# Side-chain swaps in a minibinder against an SMI1/KNR4 family protein

Target, an SMI1/KNR4 family protein from Streptomyces fructofermentans: MAPEFGEREPVDWSWLQAGWGVAGFPSDYVEFMSRYGSGGIEDSLYIVPPSVPGDPDEGGMVYVTENANGLVGSEPFSVLAWGVTIAGDILCWKVGHSDPDQWTVSVWKRNDLTSPWLDFDCGLSGFLVGMFLCEYATCPLSDETVWGCSAPKFLSDAYIRRCEEEGVLPWTGEPDPYAGRSIDGYS

Starting binder, 69 residues in three helices: MSRSLFLAKEFIDEGLVPKKEAILLMMDNINAQIERIEKSDVSDEKRARAIALRYDMLDFLAEKYRKEQ

In silico complex, binder last:
Amino acid sequence: MAPEFGEREPVDWSWLQAGWGVAGFPSDYVEFMSRYGSGGIEDSLYIVPPSVPGDPDEGGMVYVTENANGLVGSEPFSVLAWGVTIAGDILCWKVGHSDPDQWTVSVWKRNDLTSPWLDFDCGLSGFLVGMFLCEYATCPLSDETVWGCSAPKFLSDAYIRRCEEEGVLPWTGEPDPYAGRSIDGYS
Amino acid sequence: MSRSLFLAKEFIDEGLVPKKEAILLMMDNINAQIERIEKSDVSDEKRARAIALRYDMLDFLAEKYRKEQ
């Protein structure tokens, strides 16, 4: 992914650790956030902004994690969400190991009627590489946009926000036909 | 939050009821995605699946729009 469209965002990892009650976060995720920040891959798979329980967020880590754990139900494990797709797939880690670099990816595939939770023996970066290189038997996401994508494009949330403020569609660079339109309760 | 991320939020929280104007904007965003996919150089099979998914998303949003009334 091209780093010039990412925006480094300072993250208070100690505060996040305390808020979630964990010893840390996976090192590949920490590196991703330091280099790219939160944002979207190919306008399909979005890496959500980190947040802590008790703080309001709008579609960030807390919001998505709460929805994901509702789907886990009463099972003896829990998940911590790091991403979503525009089709409603949810990308998580199974959190239980004291070493966060041992957390593995688990995906809730929205349109899988038989076994919606799919587990992978890898972290976030390994999962993304597997998506780009089609390393799984079938695409594990309902939105297949990033599946086998040879030149994936990442845009940070900050970059997308600036494009919207400037009246530009972030994913095409074309003028936004709805620029200057305000929709109450849409953010 | 981008229009696409707003869309993702609506699919993961099916009980959420956005304002009608927001629903229409999300549907316009999906129609723009369909246009881009129709012009993409992916395989015919992948293109067809990607478009079918977007029509399913439009059906979901149309139902939300009717319920908002």

The binder's first helix lies across a largely nonpolar target patch that includes Tyr46, Tyr63, Val84, Ile86 and Ala87. Its second helix meets target Asp43, Tyr178 and Ile183, and its third faces the target's acidic loop at Asp143 and Glu144. All structures and binding effects described here are inferred by computation, not measured.

## Variant 1

The swap is binder asparagine 29 to histidine, in the second helix, where Asn29 has no lasting target contact. The modelled interface improves, making this the running best. His29 only grazes target Asp43, but binder Gln33 gains a hydrogen bond to that residue, so the benefit may be partly indirect.

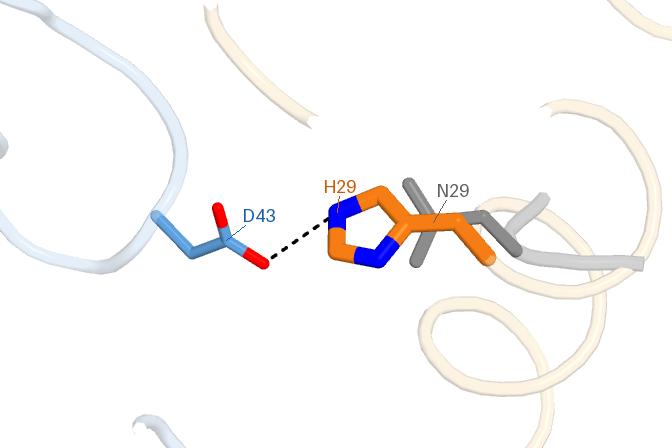
Asparagine 29 to histidine beside target Asp43, with the old side chain gray, the new one orange and the target blue. These views use one predicted model apiece and draw its polar contacts as dashes; a bond that most other predictions lack is treated as absent in the text.

## Variant 2

Binder alanine 22, a loop residue that brushes target Ile183, changes to aspartate. Predicted affinity rises, and the swap is kept. Asp22 forms a salt bridge with target Arg181, hydrogen-bonds to the target's Gly185 backbone and rests against its Ile183. These gains probably outweigh repulsion from nearby target Asp184.

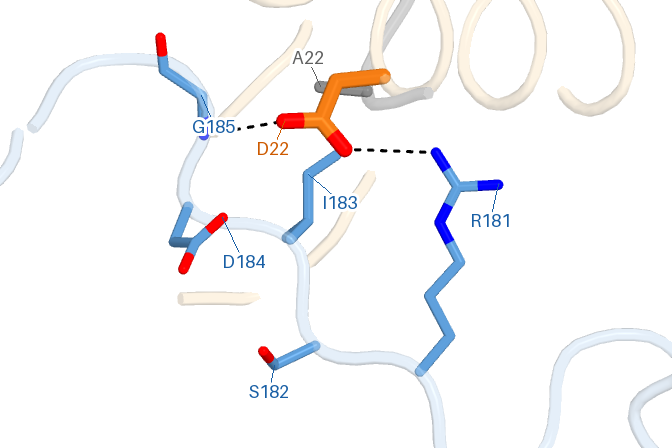
Alanine 22 to aspartate, with target Arg181 through Gly185.

## Variant 3

In the third helix, binder leucine 53 changes to threonine. Leu53 sits against target Ala87 and Asp143. The variant is predicted to bind more weakly, so leucine stays. Thr53 only skims those residues and target Ser142, suggesting that it is too short to fill the space.

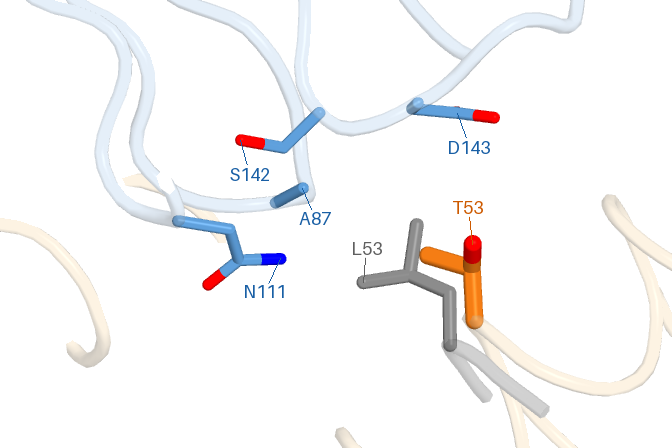
Leucine 53 to threonine, with target Ala87, Ser142 and Asp143.

## Variant 4

Two binder swaps come together: glutamate 10 to phenylalanine in the first helix and methionine 26 to phenylalanine in the second. Glu10 hydrogen-bonds to target Tyr186, while Met26 lightly contacts target Ile183. The modelled interaction gets much stronger, and both join the running best.

Neither ring holds a steady target contact in this model, although binder Lys9 now engages target Glu58 and binder Lys19 meets target Tyr186. The contacts do not readily explain so large a gain, and neither swap can be credited alone.

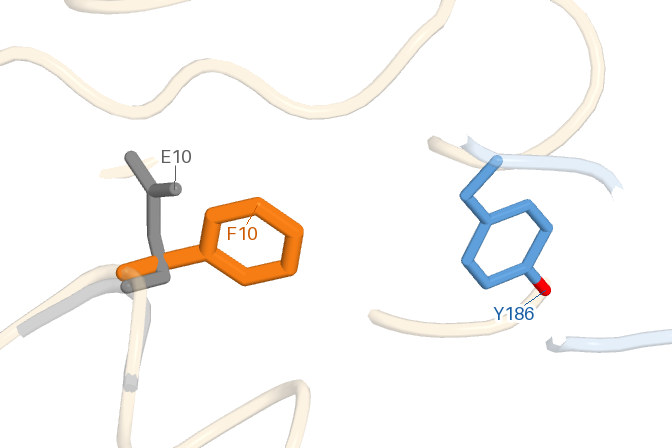
Glutamate 10 to phenylalanine, with target Tyr186.

## Variant 5

The binder's second helix takes leucine 25 to tyrosine and aspartate 28 to tryptophan. Both original residues lie against target Tyr178, and Asp28 also hydrogen-bonds to it. Predicted affinity decreases, and the pair is dropped.

Both rings still meet Tyr178, with Tyr25 also reaching target Ile183 and Trp28 reaching target Leu169 and Pro177. The added surface may not repay the lost hydrogen bond, though either swap could be responsible.

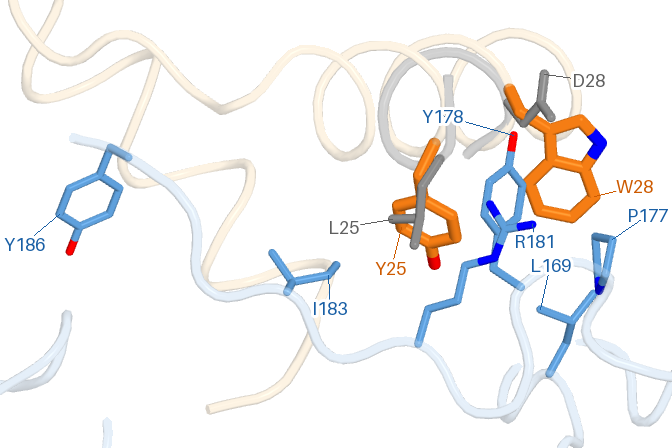
Leucine 25 to tyrosine and aspartate 28 to tryptophan, with target Leu169, Pro177, Tyr178 and Ile183.

## Variant 6

Binder phenylalanine 11 changes to leucine. From the first helix, Phe11 leans on target Ala87 and makes a backbone hydrogen bond to target Arg110. The modelled interface deteriorates sharply, so Phe11 remains.

Leu11 keeps both interactions and also presses against target Gly88 and Arg110, so local contacts do not explain the loss. Binder His29 and Gln33 lose hydrogen bonds to target Asp43, which may mean the binder sits differently.

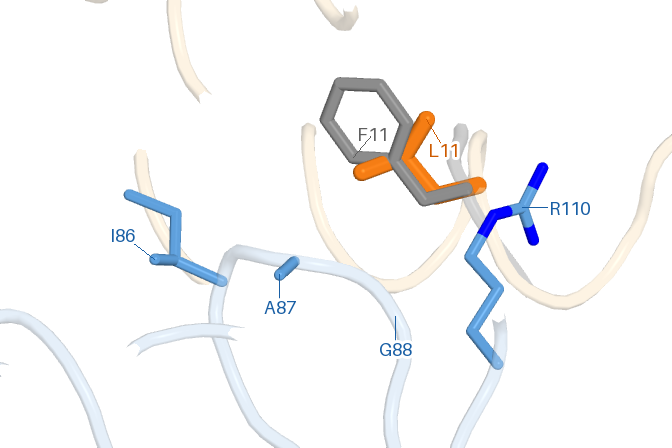
Phenylalanine 11 to leucine, with target Ala87, Gly88 and Arg110.

## Variant 7

Binder aspartate 22, the salt-bridge partner of target Arg181, reverts to alanine. Predicted affinity falls steeply, and the running best keeps aspartate. Ala22 has no stable contact with the target, supporting the inference that the charge pair anchors this loop.

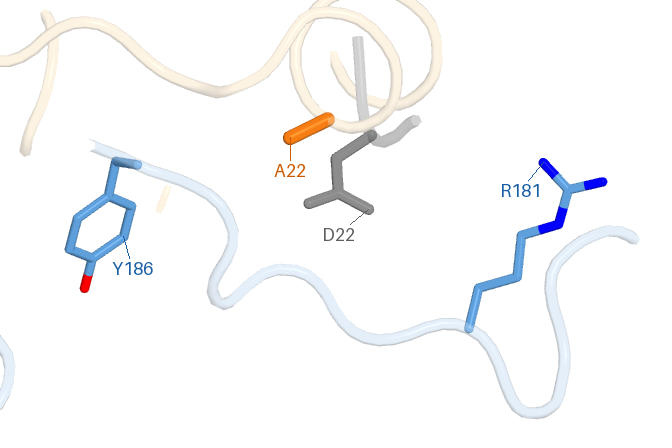
Aspartate 22 to alanine, with target Arg181 and Tyr186.

## Variant 8

The swap is binder leucine 53 to phenylalanine, at the contact with target Ala87 and Asp143. This variant is predicted to bind far more weakly and is set aside. Phe53 retains both neighbours and adds target Ser142, but binder Lys46 no longer rests on target Glu144. The bulkier ring may disturb the third helix's fit against the acidic loop.

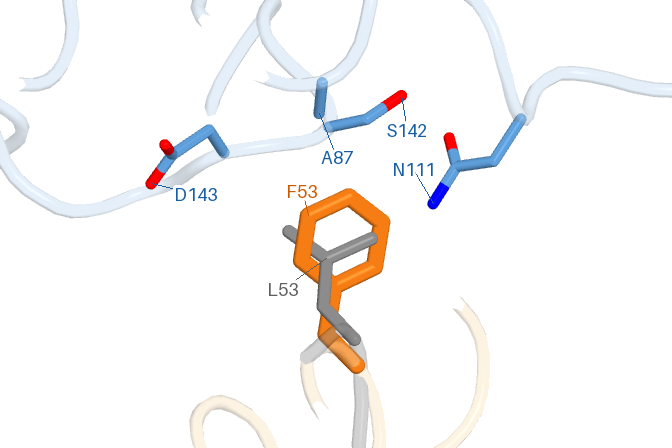
Leucine 53 to phenylalanine, with target Ala87, Ser142 and Asp143.

## Variant 9

Binder histidine 29, which hydrogen-bonds to target Asp43 in the running best, changes to glycine. The modelled interaction gets weaker, so His29 stays. Gly29 makes no persistent contact, and binder Gln33 loses its bond to the Asp43 backbone. Both losses probably matter, and glycine's flexibility may also loosen the helix.

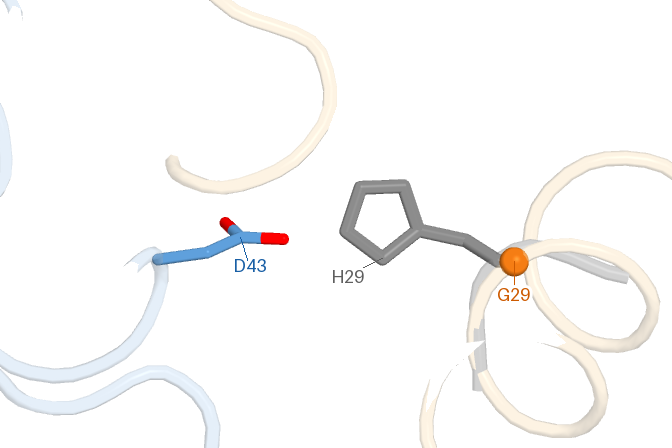
Histidine 29 to glycine, with target Asp43.

## Variant 10

Binder aspartate 28, which touches and hydrogen-bonds to target Tyr178, changes to phenylalanine. Predicted affinity falls, and the swap is discarded. Like tryptophan earlier, Phe28 covers target Leu169, Pro177 and Tyr178 without the hydrogen bond. That polar link seems worth more here than extra aromatic surface.

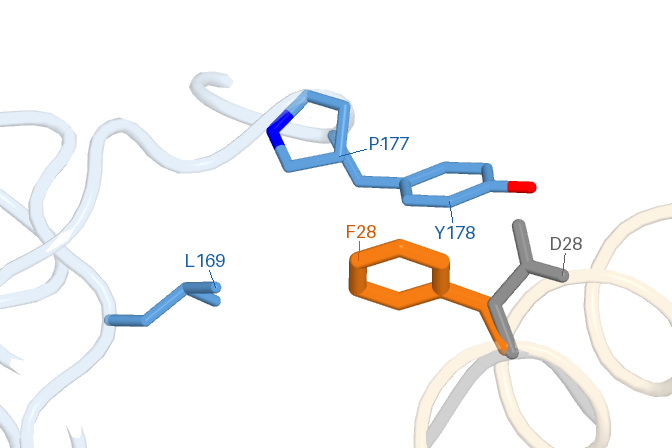
Aspartate 28 to phenylalanine, with target Leu169, Pro177 and Tyr178.

## Variant 11

Leucine 53 to threonine recurs, now in a binder carrying Phe10 and Phe26, where Leu53 still meets target Ala87 and Asp143. The modelled interface deteriorates greatly, and leucine is retained. Thr53 trades that packing for a hydrogen bond to the backbone of target Ser142, apparently a poor substitute for leucine's nonpolar fit.

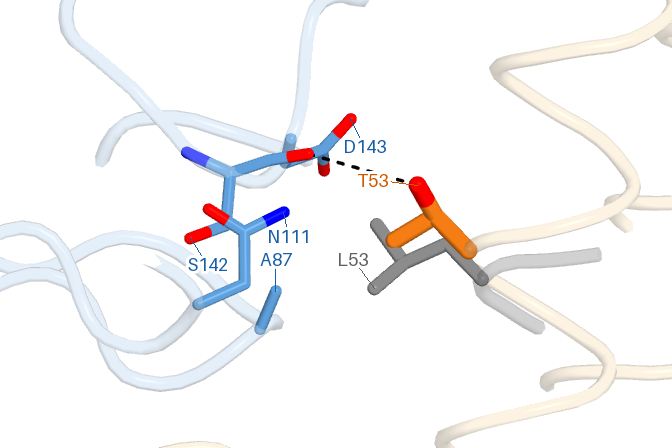
Leucine 53 to threonine, with target Ala87, Asn111, Ser142 and Asp143.

## Variant 12

In the first helix, binder alanine 8, which contacts target Val84, changes to tryptophan. Predicted affinity decreases markedly, so Ala8 stays. Trp8 spreads over target Tyr63, Val64, Val84, Gly88 and Ile90, while binder Ser4 loses its hydrogen bond to target Tyr46. The large ring may wedge the helix out of position despite touching more of the target.

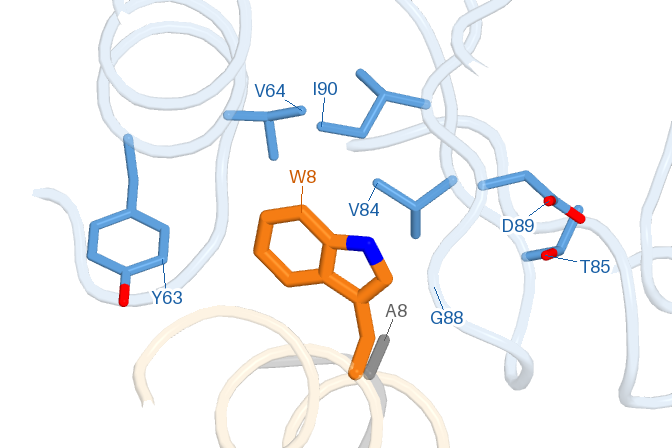
Alanine 8 to tryptophan, with target Tyr63, Val64, Val84, Gly88 and Ile90.

## Variant 13

This variant combines binder aspartate 13 to leucine and glutamine 33 to tyrosine. Asp13, in a loop, touches and hydrogen-bonds to target Tyr63. Gln33, in the second helix, bonds to the side chain and backbone of target Asp43. The modelled interaction gets much weaker, and neither swap is kept.

Leu13 still touches Tyr63, but its side chain cannot hydrogen-bond. Tyr33 lies against target Asp43 and Ile86, bonding to target Thr145 and the backbone of target Glu42 and Asp43. The lost Tyr63 bond is a plausible cause, though the swaps are not separated.

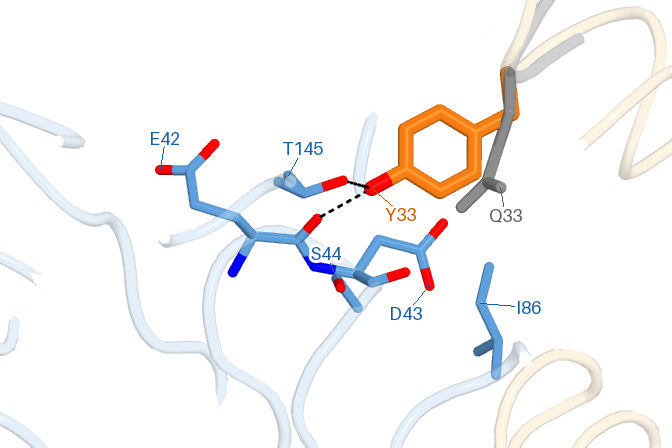
Glutamine 33 to tyrosine, with target Glu42, Asp43, Ile86 and Thr145.

## Variant 14

Binder glutamate 21, a loop residue whose backbone hydrogen-bonds to target Arg181, changes to methionine. The variant is predicted to bind more weakly and is not carried forward. Met21 makes only glancing contact with Arg181. Losing both the bond and a negative charge near the arginine may account for the decline.

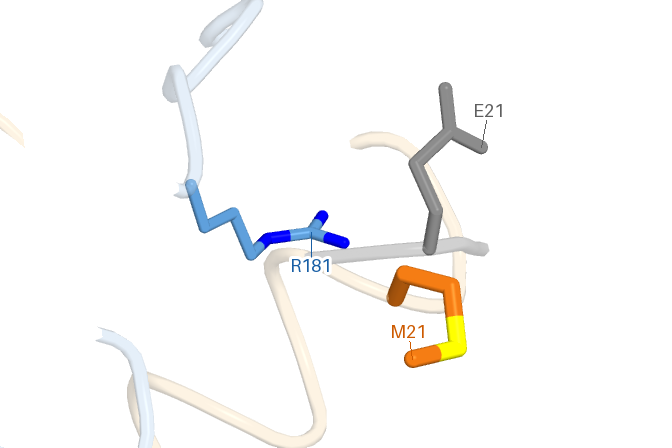
Glutamate 21 to methionine, with target Arg181.

## Variant 15

Binder phenylalanine 11 to methionine accompanies glutamine 33 to tyrosine. Phe11 contacts target Ala87 and Arg110, and Gln33 bonds to target Asp43. Predicted affinity is essentially unchanged, so the running best stands.

Met11 preserves phenylalanine's contacts, and Tyr33 again reaches target Glu42, Asp43, Ile86 and Thr145. Both swaps may be tolerated, or their effects may cancel. This points toward Leu13 as the liability in variant 13 without proving it.

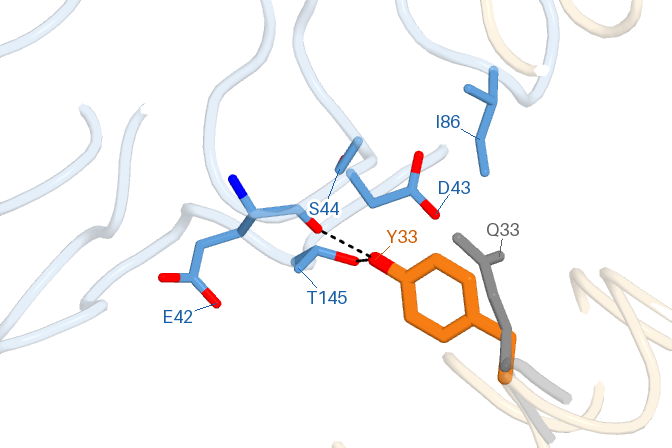
Glutamine 33 to tyrosine, with target Glu42 through Ser44, Ile86 and Thr145.

## Variant 16

In the first helix, binder lysine 9 changes to arginine. Lys9 runs along target Glu58, Gly59 and Tyr63 and hydrogen-bonds to the Glu58 backbone. Predicted affinity increases, and Arg9 enters the running best.

Arg9 keeps only the Gly59 and Tyr63 contacts, which does not explain the gain. The benefit may arise elsewhere, as binder Arg3 meets target Tyr178 and binder Lys19 gains hydrogen bonds to target Gly185 and Tyr186.

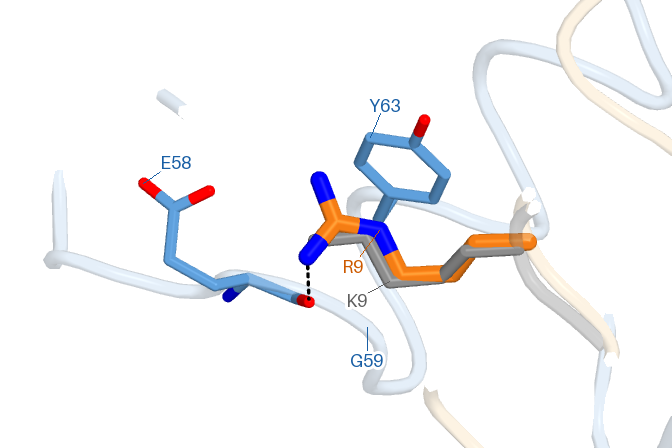
Lysine 9 to arginine, with target Glu58, Gly59 and Tyr63.

## Variant 17

Binder arginine 49, which forms a salt bridge from the third helix to target Glu144, changes to proline. The modelled interface deteriorates, and arginine stays. Pro49 has no sustained target contact. The missing charge pair is a likely cause, perhaps compounded by proline's tendency to disrupt helices.

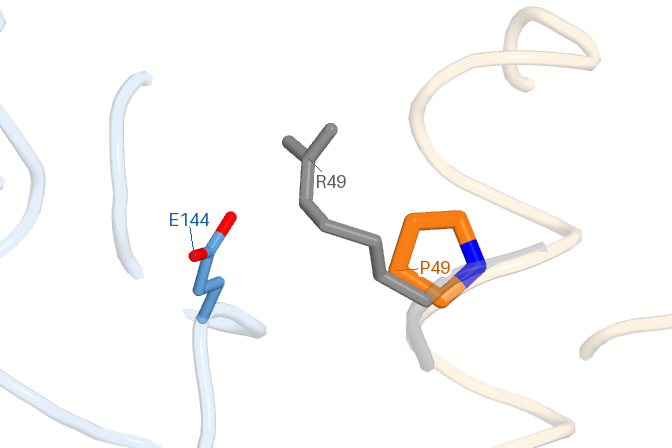
Arginine 49 to proline, with target Glu144.

## The final design and what the target favors

The overall best design is variant 16: MSRSLFLARFFIDEGLVPKKEDILLFMDHINAQIERIEKSDVSDEKRARAIALRYDMLDFLAEKYRKEQ

It carries Arg9, Phe10, Asp22, Phe26 and His29, has a confidently modelled interface, and is predicted to bind far more tightly than the start. In this model, binder Phe10 and Phe26 do reach the target, at Tyr186 and Ile183 respectively.

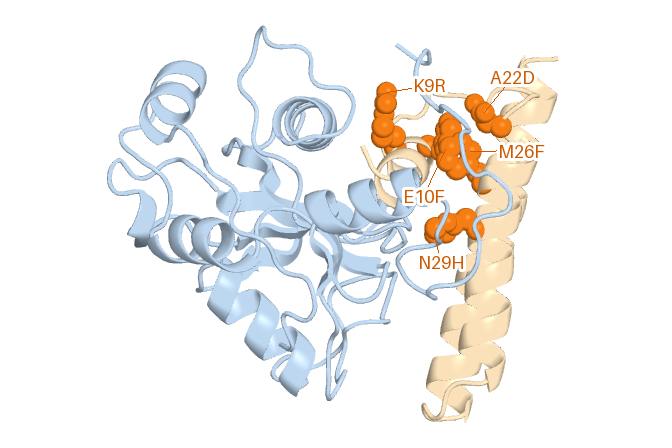
The final complex, with the target pale blue, the binder pale orange and side chains that differ from the start as orange spheres.

The predictions favor a closely fitted nonpolar centre. On the binder, that means a small alanine at 8, phenylalanine or possibly methionine at 11, and leucine at 53 against target Ala87. Binder Ile12 and Met57 also line this surface but were not varied. Arginine is preferred to lysine at 9, and the phenylalanines at 10 and 26 are supported only as a pair.

Around that centre, the models favor matched polar partners. Binder Asp22 and Glu21 face target Arg181, binder His29 and Gln33 bond to target Asp43, and binder Asp28 bonds to target Tyr178. Binder Arg49 pairs with target Glu144, and binder Asp13 is probably useful against target Tyr63.

The predictions disfavor large aromatic rings at binder positions 8, 28 and 53, threonine at 53, leucine at 11, and glycine or proline in place of a helical residue that bonds to the target. Broader contact alone is a poor guide here, particularly when it costs a hydrogen bond.